# Mutating a minibinder against a Streptomyces YceI-like protein

The target is a lipid/polyisoprenoid-binding YceI-like domain-containing protein from Streptomyces.

Target sequence: METNQDRTAAAPGLGRYAIDPGGSTVTFRTRHVFGLLPVSGSFAIRSGTVDITEPLDASSVSAEIDTASFSTGSRQRDAAVRSPRFLDADRHPLITFTADRLDGTNVLGTLTVCGIARPLSLSIAESTSSTGAFTAVATARVDRTAFGVTASPGMAGRRLDMTVRVRCTRP

Starting binder: MRIVYHLFNDEGDPPEPLTLDPDKDTITVYGKTFDKKNPSQELLSILKDVMKKYYGNPRIEYLD

Modelled complex:
């Protein structure tokens, strides 16, 4: 007779994994100018770890994102976003996410942007596992004003729809 | 109530007004008025140009 813990066998194998920055992406979509102008872009993951435990819901995630890697394909916009008016990448070179709880397919964590920490839940949409590796896709909606990034109201999009794709391998 | 966004680029250029009229559902920019609900390709092209040129924090003015 299987236990409830045995029924999580679709989860990645137990243990610590490193997030592979070259095999992983963080992308976002937003809408500028009162919702009229769609914009998409990306950040680069600098490093991260995932610890898969038994029970699964006590698993943990730690990730660092390079603030200066912000890119939308517009040189002027990207420079403005890295400046003190927005993300202030010189003062805040890392965006961090940490979590030590899962609830179903939700990763319950804390996002820190501009030195301000706020709760953020990532919704896992896909996960595949292989020997020594796994990939996952997760989504979240982030409100930049929760982090004090309030410049250009109406002109710069307030909410960002994030998609995070990670490739994780055993170190 | 109309809302004027005075757009800046920190280059010393005069600010460019962008006006919203919620009662008429219009946006006025570069001296031309457009339907905001059904935006034309001309408006979208203008807004891309505006976002490229004016990256400063706008001053917001509320009229009537």
């Amino acid at each position: 007779m299987e236990t409830n813990q045995d029924r999580t066998a679709a989860a990645p194998g137990l243990g610590r994994y490193a997030i592979d920055p070259g095999g992983s992406t963080v992308t976002f979509r937003t809408r500028h100018v009162f919702g009229l102008l769609p914009v998409s872009g990306s950040f680069a993951i600098r490093s991260g770890t995932v610890d898969i435990t038994e029970p699964l819901d006590a698993s943990s995630v730690s990730a660092e994102i390079d603030t200066a890697s912000f890119s939308t394909g517009s040189r002027q916009r990207d420079a403005a976003v890295r400046s003190p008016r927005f993300l202030d990448a010189d003062r805040h070179p890392l965006i961090t996410f940490t979590a030590d709880r899962l609830d179903g397919t939700n990763v319950l964590g804390t996002l820190t942007v501009c030195g301000i920490a706020r709760p953020l839940s990532l919704s896992i949409a896909e996960s595949t596992s292989s020997t020594g590796a796994f990939t996952a896709v997760a989504t979240a909606r982030v409100d930049r004003t929760a982090f004090g990034v309030t410049a250009s109201p109406g002109m710069a999009g307030r909410r960002l729809d994030m998609t995070v794709r990670v490739r994780c391998t055993r170190p | 109530m109309r809302i004027v966004y005075h757009l800046f680029n920190d280059e010393g250029d005069p600010p460019e007004p962008l006006t919203l009229d919620p009662d008429k559902d219009t946006i006025t920019v570069y001296g031309k008025t457009f339907d905001k609900k059904n935006p034309s390709q001309e408006l979208l092209s203008i807004l891309k140009d505006v976002m490229k040129k004016y990256y400063g924090n706008p001053r917001i003015e509320y009229l009537d």

All structures and binding outcomes here are computed predictions, not experimental measurements.

## I27Y and K52Q

The binder's strand residue Ile27 grazes target Leu36, and its helix residue Lys52 brushes target Gln76. On this prediction, I27Y with K52Q would weaken binding, so the starting design remains the parent. The variant cannot be placed reliably, leaving the cause unclear.

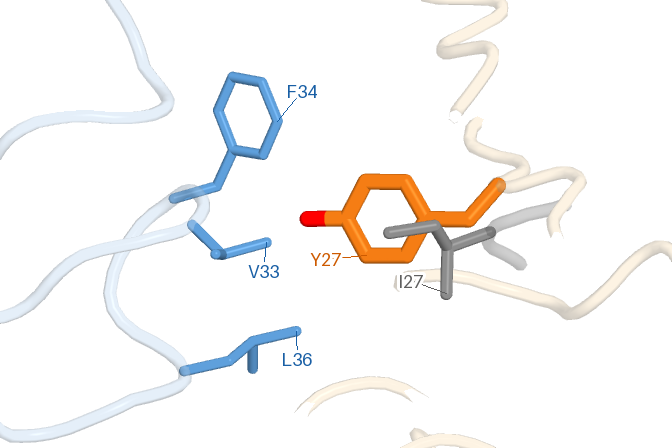
I27Y near target Val33, Phe34 and Leu36, with the old side chain gray, the new one orange and target residues blue. Each close-up shows one of several predicted models, with close polar atoms joined by dashes; the discussion ignores those that don't recur across predictions.

## Q41K and K52E

In the binder's helix, Gln41 has no consistent partner and Lys52 only skims target Gln76. Q41K with K52E leaves predicted binding about the same, and neither is kept. Lys41 finds no steady contact, and Glu52 just reaches target Ser74 and Gln76. Both charges may be too peripheral to matter in this parent.

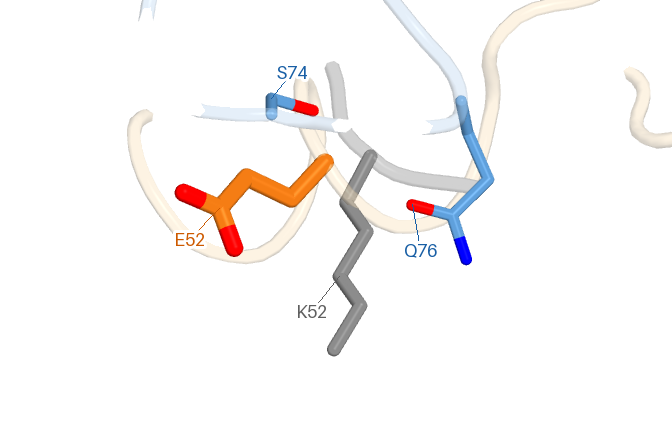
K52E beside target Ser74 and Gln76.

## Y5R and L44A

Tyr5, on the binder's first strand, rests against target Phe34, while its helix residue Leu44 grazes target Leu36 and Leu37. The Y5R/L44A variant is predicted to bind less strongly and is dropped. Its placement is uncertain, but adding a charge and trimming a leucine could each suit these nonpolar neighbors poorly.

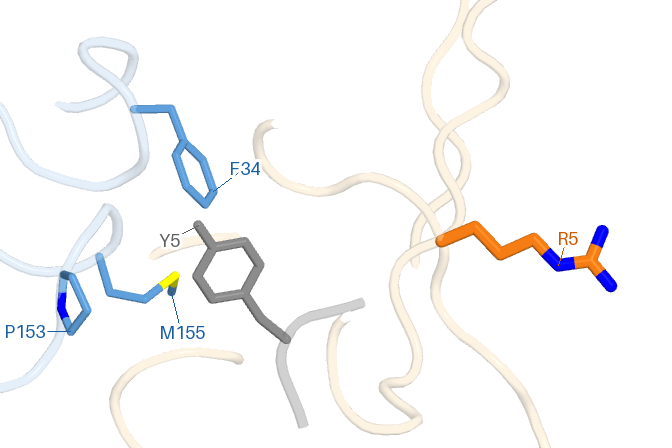
Y5R overlaid on the parent's pose, with target Phe34, Pro153 and Met155.

## L20Y and G56F

The binder's strand residue Leu20 lies against target Phe34, and its loop residue Gly56 hardly reaches target Arg85 and Ser152. In short, L20Y with G56F gives better predicted binding, and this becomes the parent.

Tyr20 keeps the Phe34 contact. Phe56 nestles among target His32, Arg77, Ala80, Val81, Phe86 and Ala156, and its backbone hydrogen-bonds to Ser152. Binder Ile27 and Lys36 gain contact with target Phe34, while binder Leu7 and Leu18 loosen from target Met155. Filling a pocket with a ring probably drives the gain, though the mutations are not tested separately.

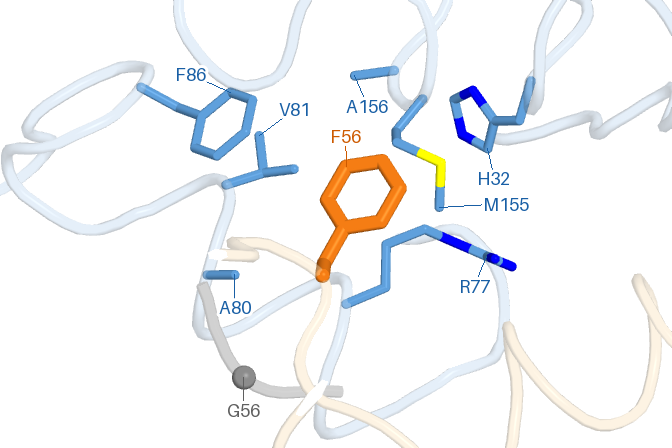
G56F among target His32, Arg77, Val81 and Phe86, with the old binder overlaid on the new pose.

## L18R and K48L

Leu18, on the binder's second strand, brushes target Phe34, and Lys48 in its helix leans on target Leu37. Predicted affinity for L18R with K48L falls sharply, so the parent stays. No dependable pose emerges. Arginine may be unwelcome beside the nonpolar Phe34, but either mutation could be responsible.

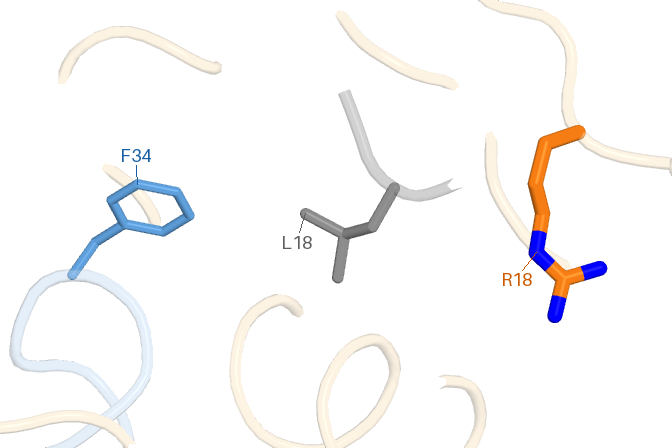
L18R overlaid on the parent's pose beside target Phe34.

## K36A and N57D

In the binder's loops, Lys36 contacts target Phe34 and Leu36, and Asn57 contacts target Arg85 and Phe86. The model suggests that K36A with N57D has little effect on recognition, and the parent is retained. Asp57 forms a salt bridge with target Arg85 and a hydrogen bond to Ser152, while Ala36 gives up most of the lysine's packing. Gains and losses may cancel.

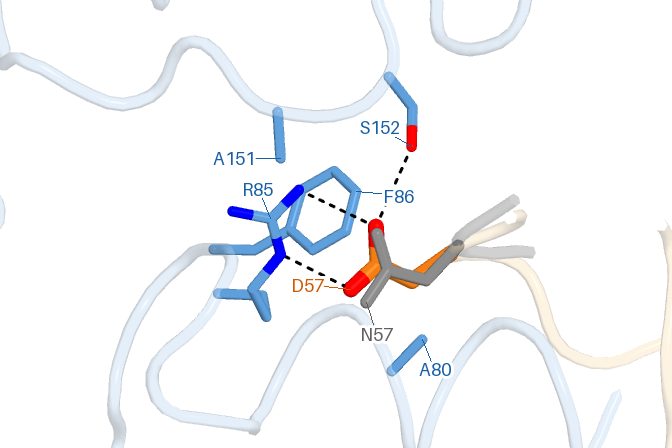
N57D with target Arg85, Phe86 and Ser152.

## K48D and P58E

Binder Lys48 leans on target Leu37, and Pro58, on the binder's fifth strand, skims target Ser152 and Met155. On this prediction, K48D with P58E would strengthen binding, and both are carried forward.

Glu58 makes a salt bridge with target Arg85 and a hydrogen bond to Ser152, while Asp48 only grazes Leu37. Binder Phe56 trades target Ala80 for Met155 and adds a backbone hydrogen bond to Arg85, as binder Asn57 loses its packing. The new charge pair is the likeliest explanation, although K48D may contribute.

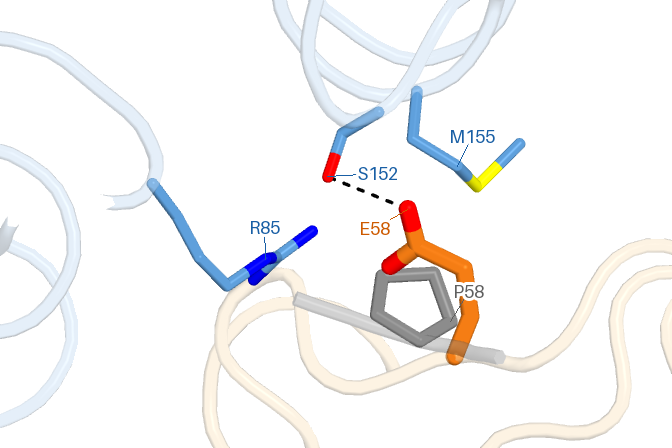
P58E with target Arg85, Ser152 and Met155.

## Y5L and F56Q

Binder Tyr5 contacts target Phe34 and Met155 and hydrogen-bonds to the Pro153 backbone, while binder Phe56 fills its pocket. Y5L with F56Q makes predicted binding much weaker and is discarded. Leu5 still meets Phe34 and Met155 but lacks the hydrogen bond, and Gln56 keeps only the backbone bond to target Arg85. A flexible amide is probably a poor replacement for the ring.

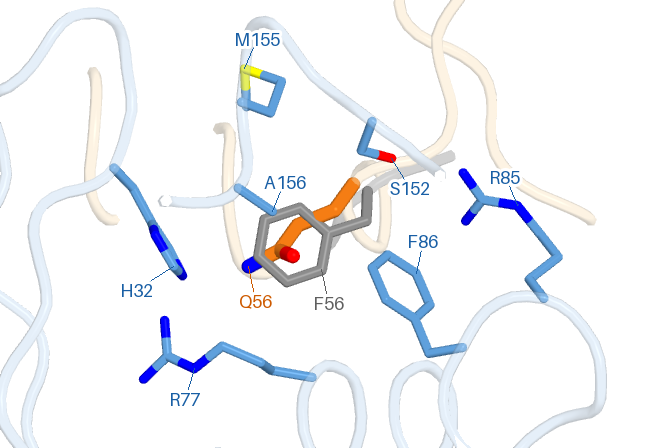
F56Q with target His32, Arg77, Arg85, Phe86 and Met155.

## Y55T and F56T

Binder Tyr55, next to the pocket-filling Phe56 in the loop, lies against target Gln76 and Arg77. The Y55T/F56T variant is expected to bind far less strongly, so the parent stands. Thr55 keeps Gln76 and gains a backbone hydrogen bond to target Arg85, which Thr56 merely brushes. Two threonines seem too small to cover the surface the rings did.

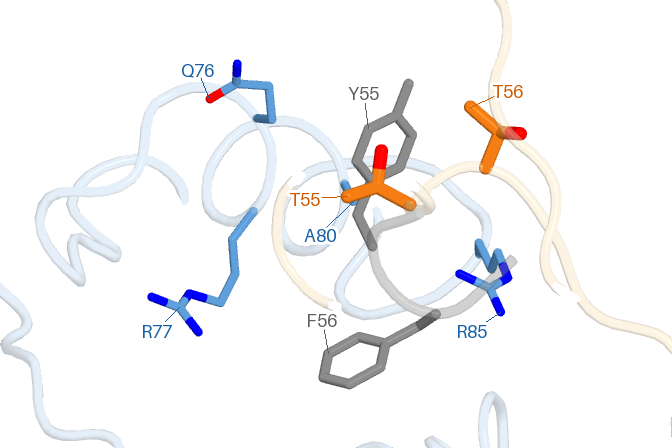
Y55T and F56T near target Gln76, Arg77, Ala80 and Arg85, with the old binder overlaid on the new pose.

## L18W and K36W

Binder Leu18 lightly touches target Phe34 and Met155, and binder Lys36 rests on target Phe34 and Leu36. The short version for L18W with K36W is much worse predicted binding, and neither is kept. Trp18 contacts target Val33, Phe34 and Met155, and Trp36 retains the lysine's partners. Packing actually expands, so the contacts do not explain the loss.

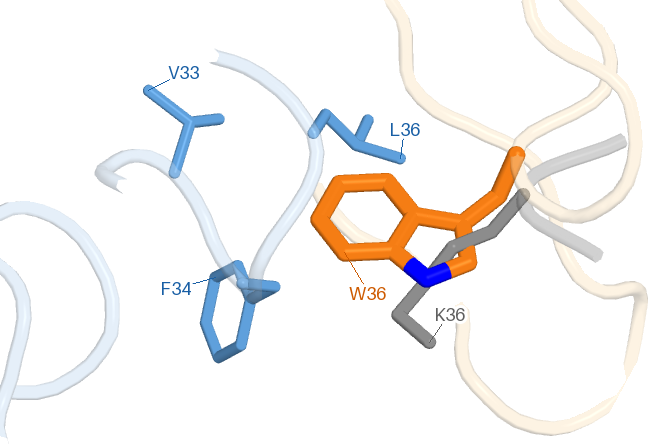
K36W beside target Val33, Phe34 and Leu36.

## E11P and L44R

The binder's loop residue Glu11 just reaches target Gln76, and its Leu44 skims target Leu36 and Leu37. Computed affinity for E11P with L44R goes down, leaving the parent in place. Pro11 has no steady partner, and Arg44 grazes only Leu36. A charge near the leucines or a stiffened loop might be the cause.

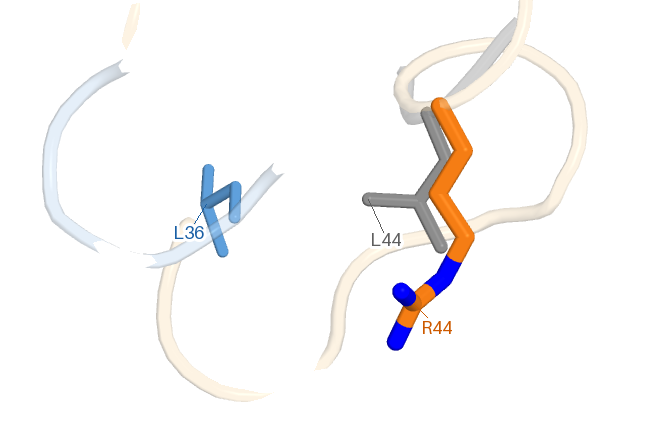
L44R beside target Leu36.

## P39W and E58L

The binder's loop residue Pro39 sits against target Leu36, while its Glu58 bonds with target Arg85 and Ser152. The model suggests that P39W with E58L greatly hinders recognition, and the variant is dropped. There is no trustworthy pose, but leucine cannot make glutamate's polar bonds, and tryptophan may not fit in proline's place.

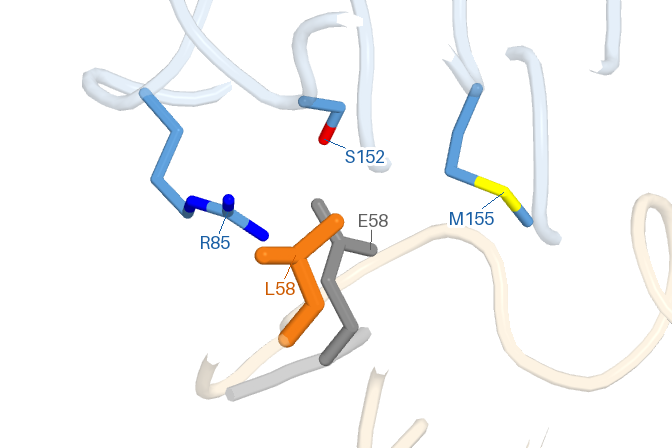
E58L with target Arg85, Ser152 and Met155.

## D48N and F56P

Binder Asp48 brushes target Leu37, and binder Phe56 occupies the pocket. On this prediction, D48N with F56P would make binding far weaker, so neither is adopted. Asn48 keeps the same faint contact, whereas Pro56 meets target Gln76 and Ala80 instead of the ring's partners. Vacating the pocket probably accounts for most of the loss.

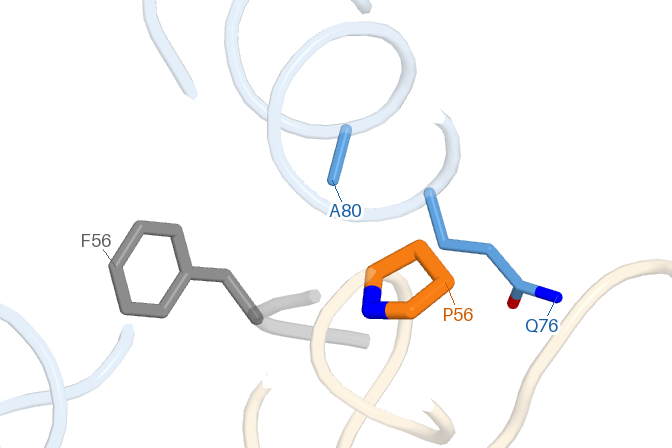
F56P near target Gln76 and Ala80, with the old binder overlaid on the new pose.

## Y20L and F56G

These mutations restore the starting residues at binder Tyr20, which contacts target Phe34, and at the pocket-filling Phe56. Y20L with F56G makes predicted binding weaker, and the parent is unchanged. Leu20 still meets Phe34, while Gly56 retains only a backbone hydrogen bond to target Arg85, again implicating the ring. New contacts from binder Leu7 and Met51 to target Met155, and from binder Tyr55 to target His32, may soften the loss.

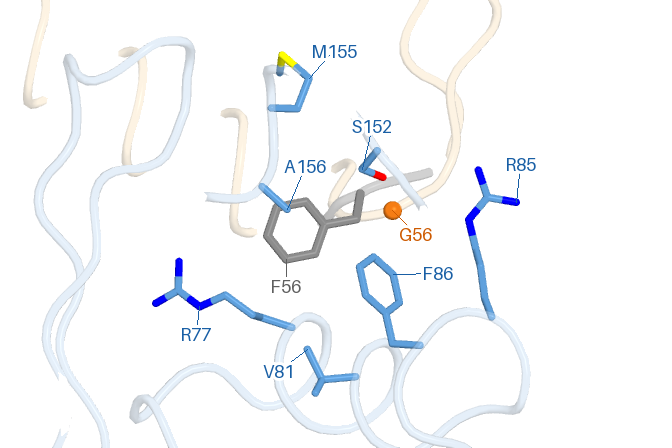
F56G with target Arg77, Val81, Arg85, Phe86 and Met155.

## K36I and K52E

Binder Lys36 lies against target Phe34 and Leu36, while binder Lys52 now has no consistent contact. The K36I/K52E variant is predicted to bind more strongly and becomes the parent. Ile36 rests on target Leu36, and Glu52 hydrogen-bonds to target Ser74. Since K52E made no clear difference alongside Q41K, a medium-sized nonpolar residue against Leu36 may be the key, though that comparison involves a different parent.

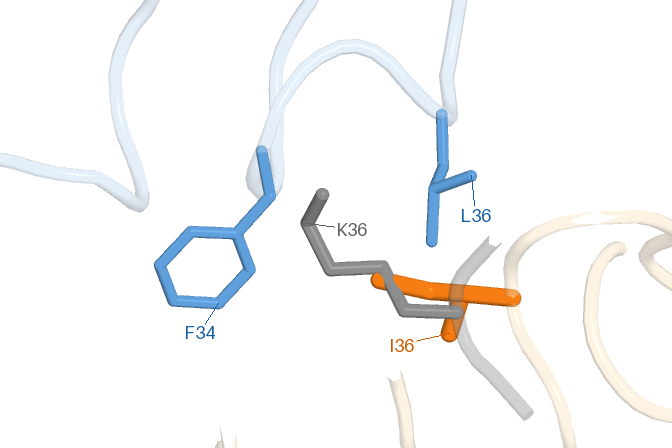
K36I beside target Phe34 and Leu36.

## I36W and L43M

Binder Ile36 contacts target Leu36, which Leu43 in the binder's helix only grazes. In brief, I36W with L43M gives worse predicted binding and is set aside. Both new side chains meet Leu36, but binder Pro39 loses that contact and binder Ile27 loses target Phe34. The added bulk may displace these neighbors.

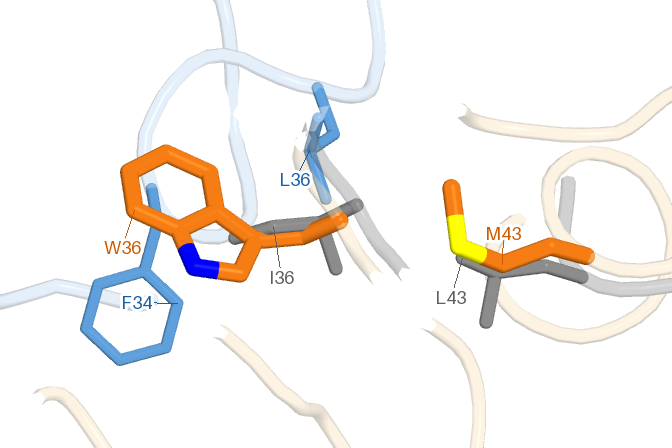
I36W and L43M beside target Phe34 and Leu36.

## M51W and F56Q

Met51, in the binder's helix, contacts target His32, Val33, Leu37 and Arg77, next to the pocket holding binder Phe56. Predicted affinity for M51W with F56Q drops steeply, and the parent stays. The variant has no reliable pose. Both variants containing F56Q fare very poorly, so the effect of Trp51 itself is unknown.

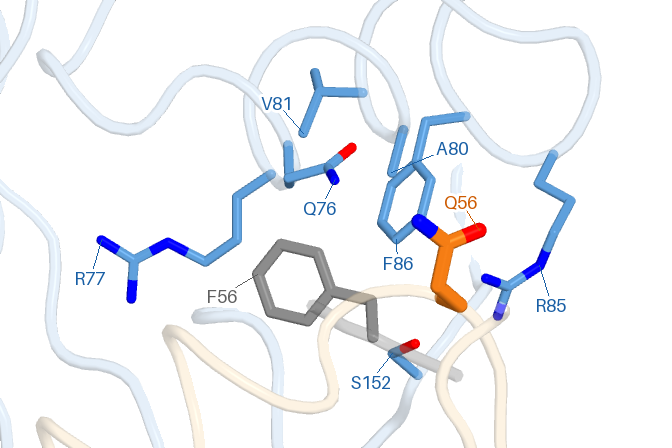
F56Q overlaid on the parent's pose, with target Arg77, Val81, Arg85 and Phe86.

## The final design

The best design is the K36I/K52E variant, which also carries L20Y, K48D, G56F and P58E. It is predicted to bind far better than the start, and its interface is modelled with confidence.

Final binder: MRIVYHLFNDEGDPPEPLTYDPDKDTITVYGKTFDIKNPSQELLSILDDVMEKYYFNERIEYLD

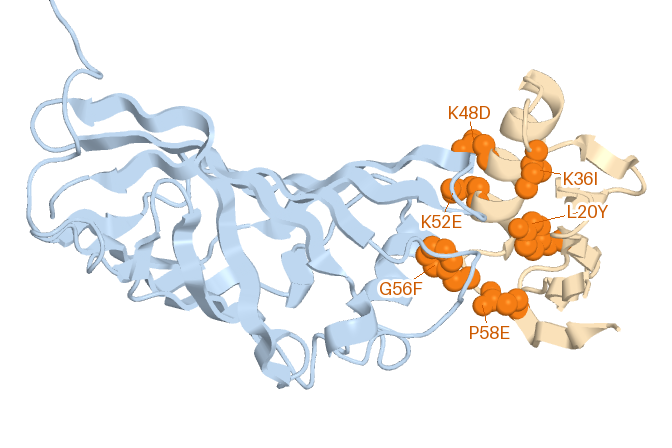
The final complex, with the target pale blue, the binder pale orange and side chains that differ from the start as orange spheres.

## What this target wants from a binder

The predictions favor phenylalanine at binder position 56, in the pocket formed by target His32, Arg77, Val81, Phe86, Ser152, Met155 and Ala156, with binder Met51 and Tyr55 alongside. Every variant that replaces it fares worse, although each carries a second mutation. They also favor glutamate at binder position 58, facing target Arg85 and Ser152. Evidence for binder Glu52, which bonds to target Ser74, is weaker.

The target's nonpolar stretch of Val33, Phe34, Leu36 and Leu37 is best covered by tyrosines and moderately sized nonpolar side chains, here binder Tyr5, Tyr20, Ile27, Ile36, Pro39 and Leu47. The paired mutations argue against arginine near this stretch, at binder position 5, 18 or 44, and against tryptophan at 18, 36 or 39, where extra contact does not ensure better predicted binding.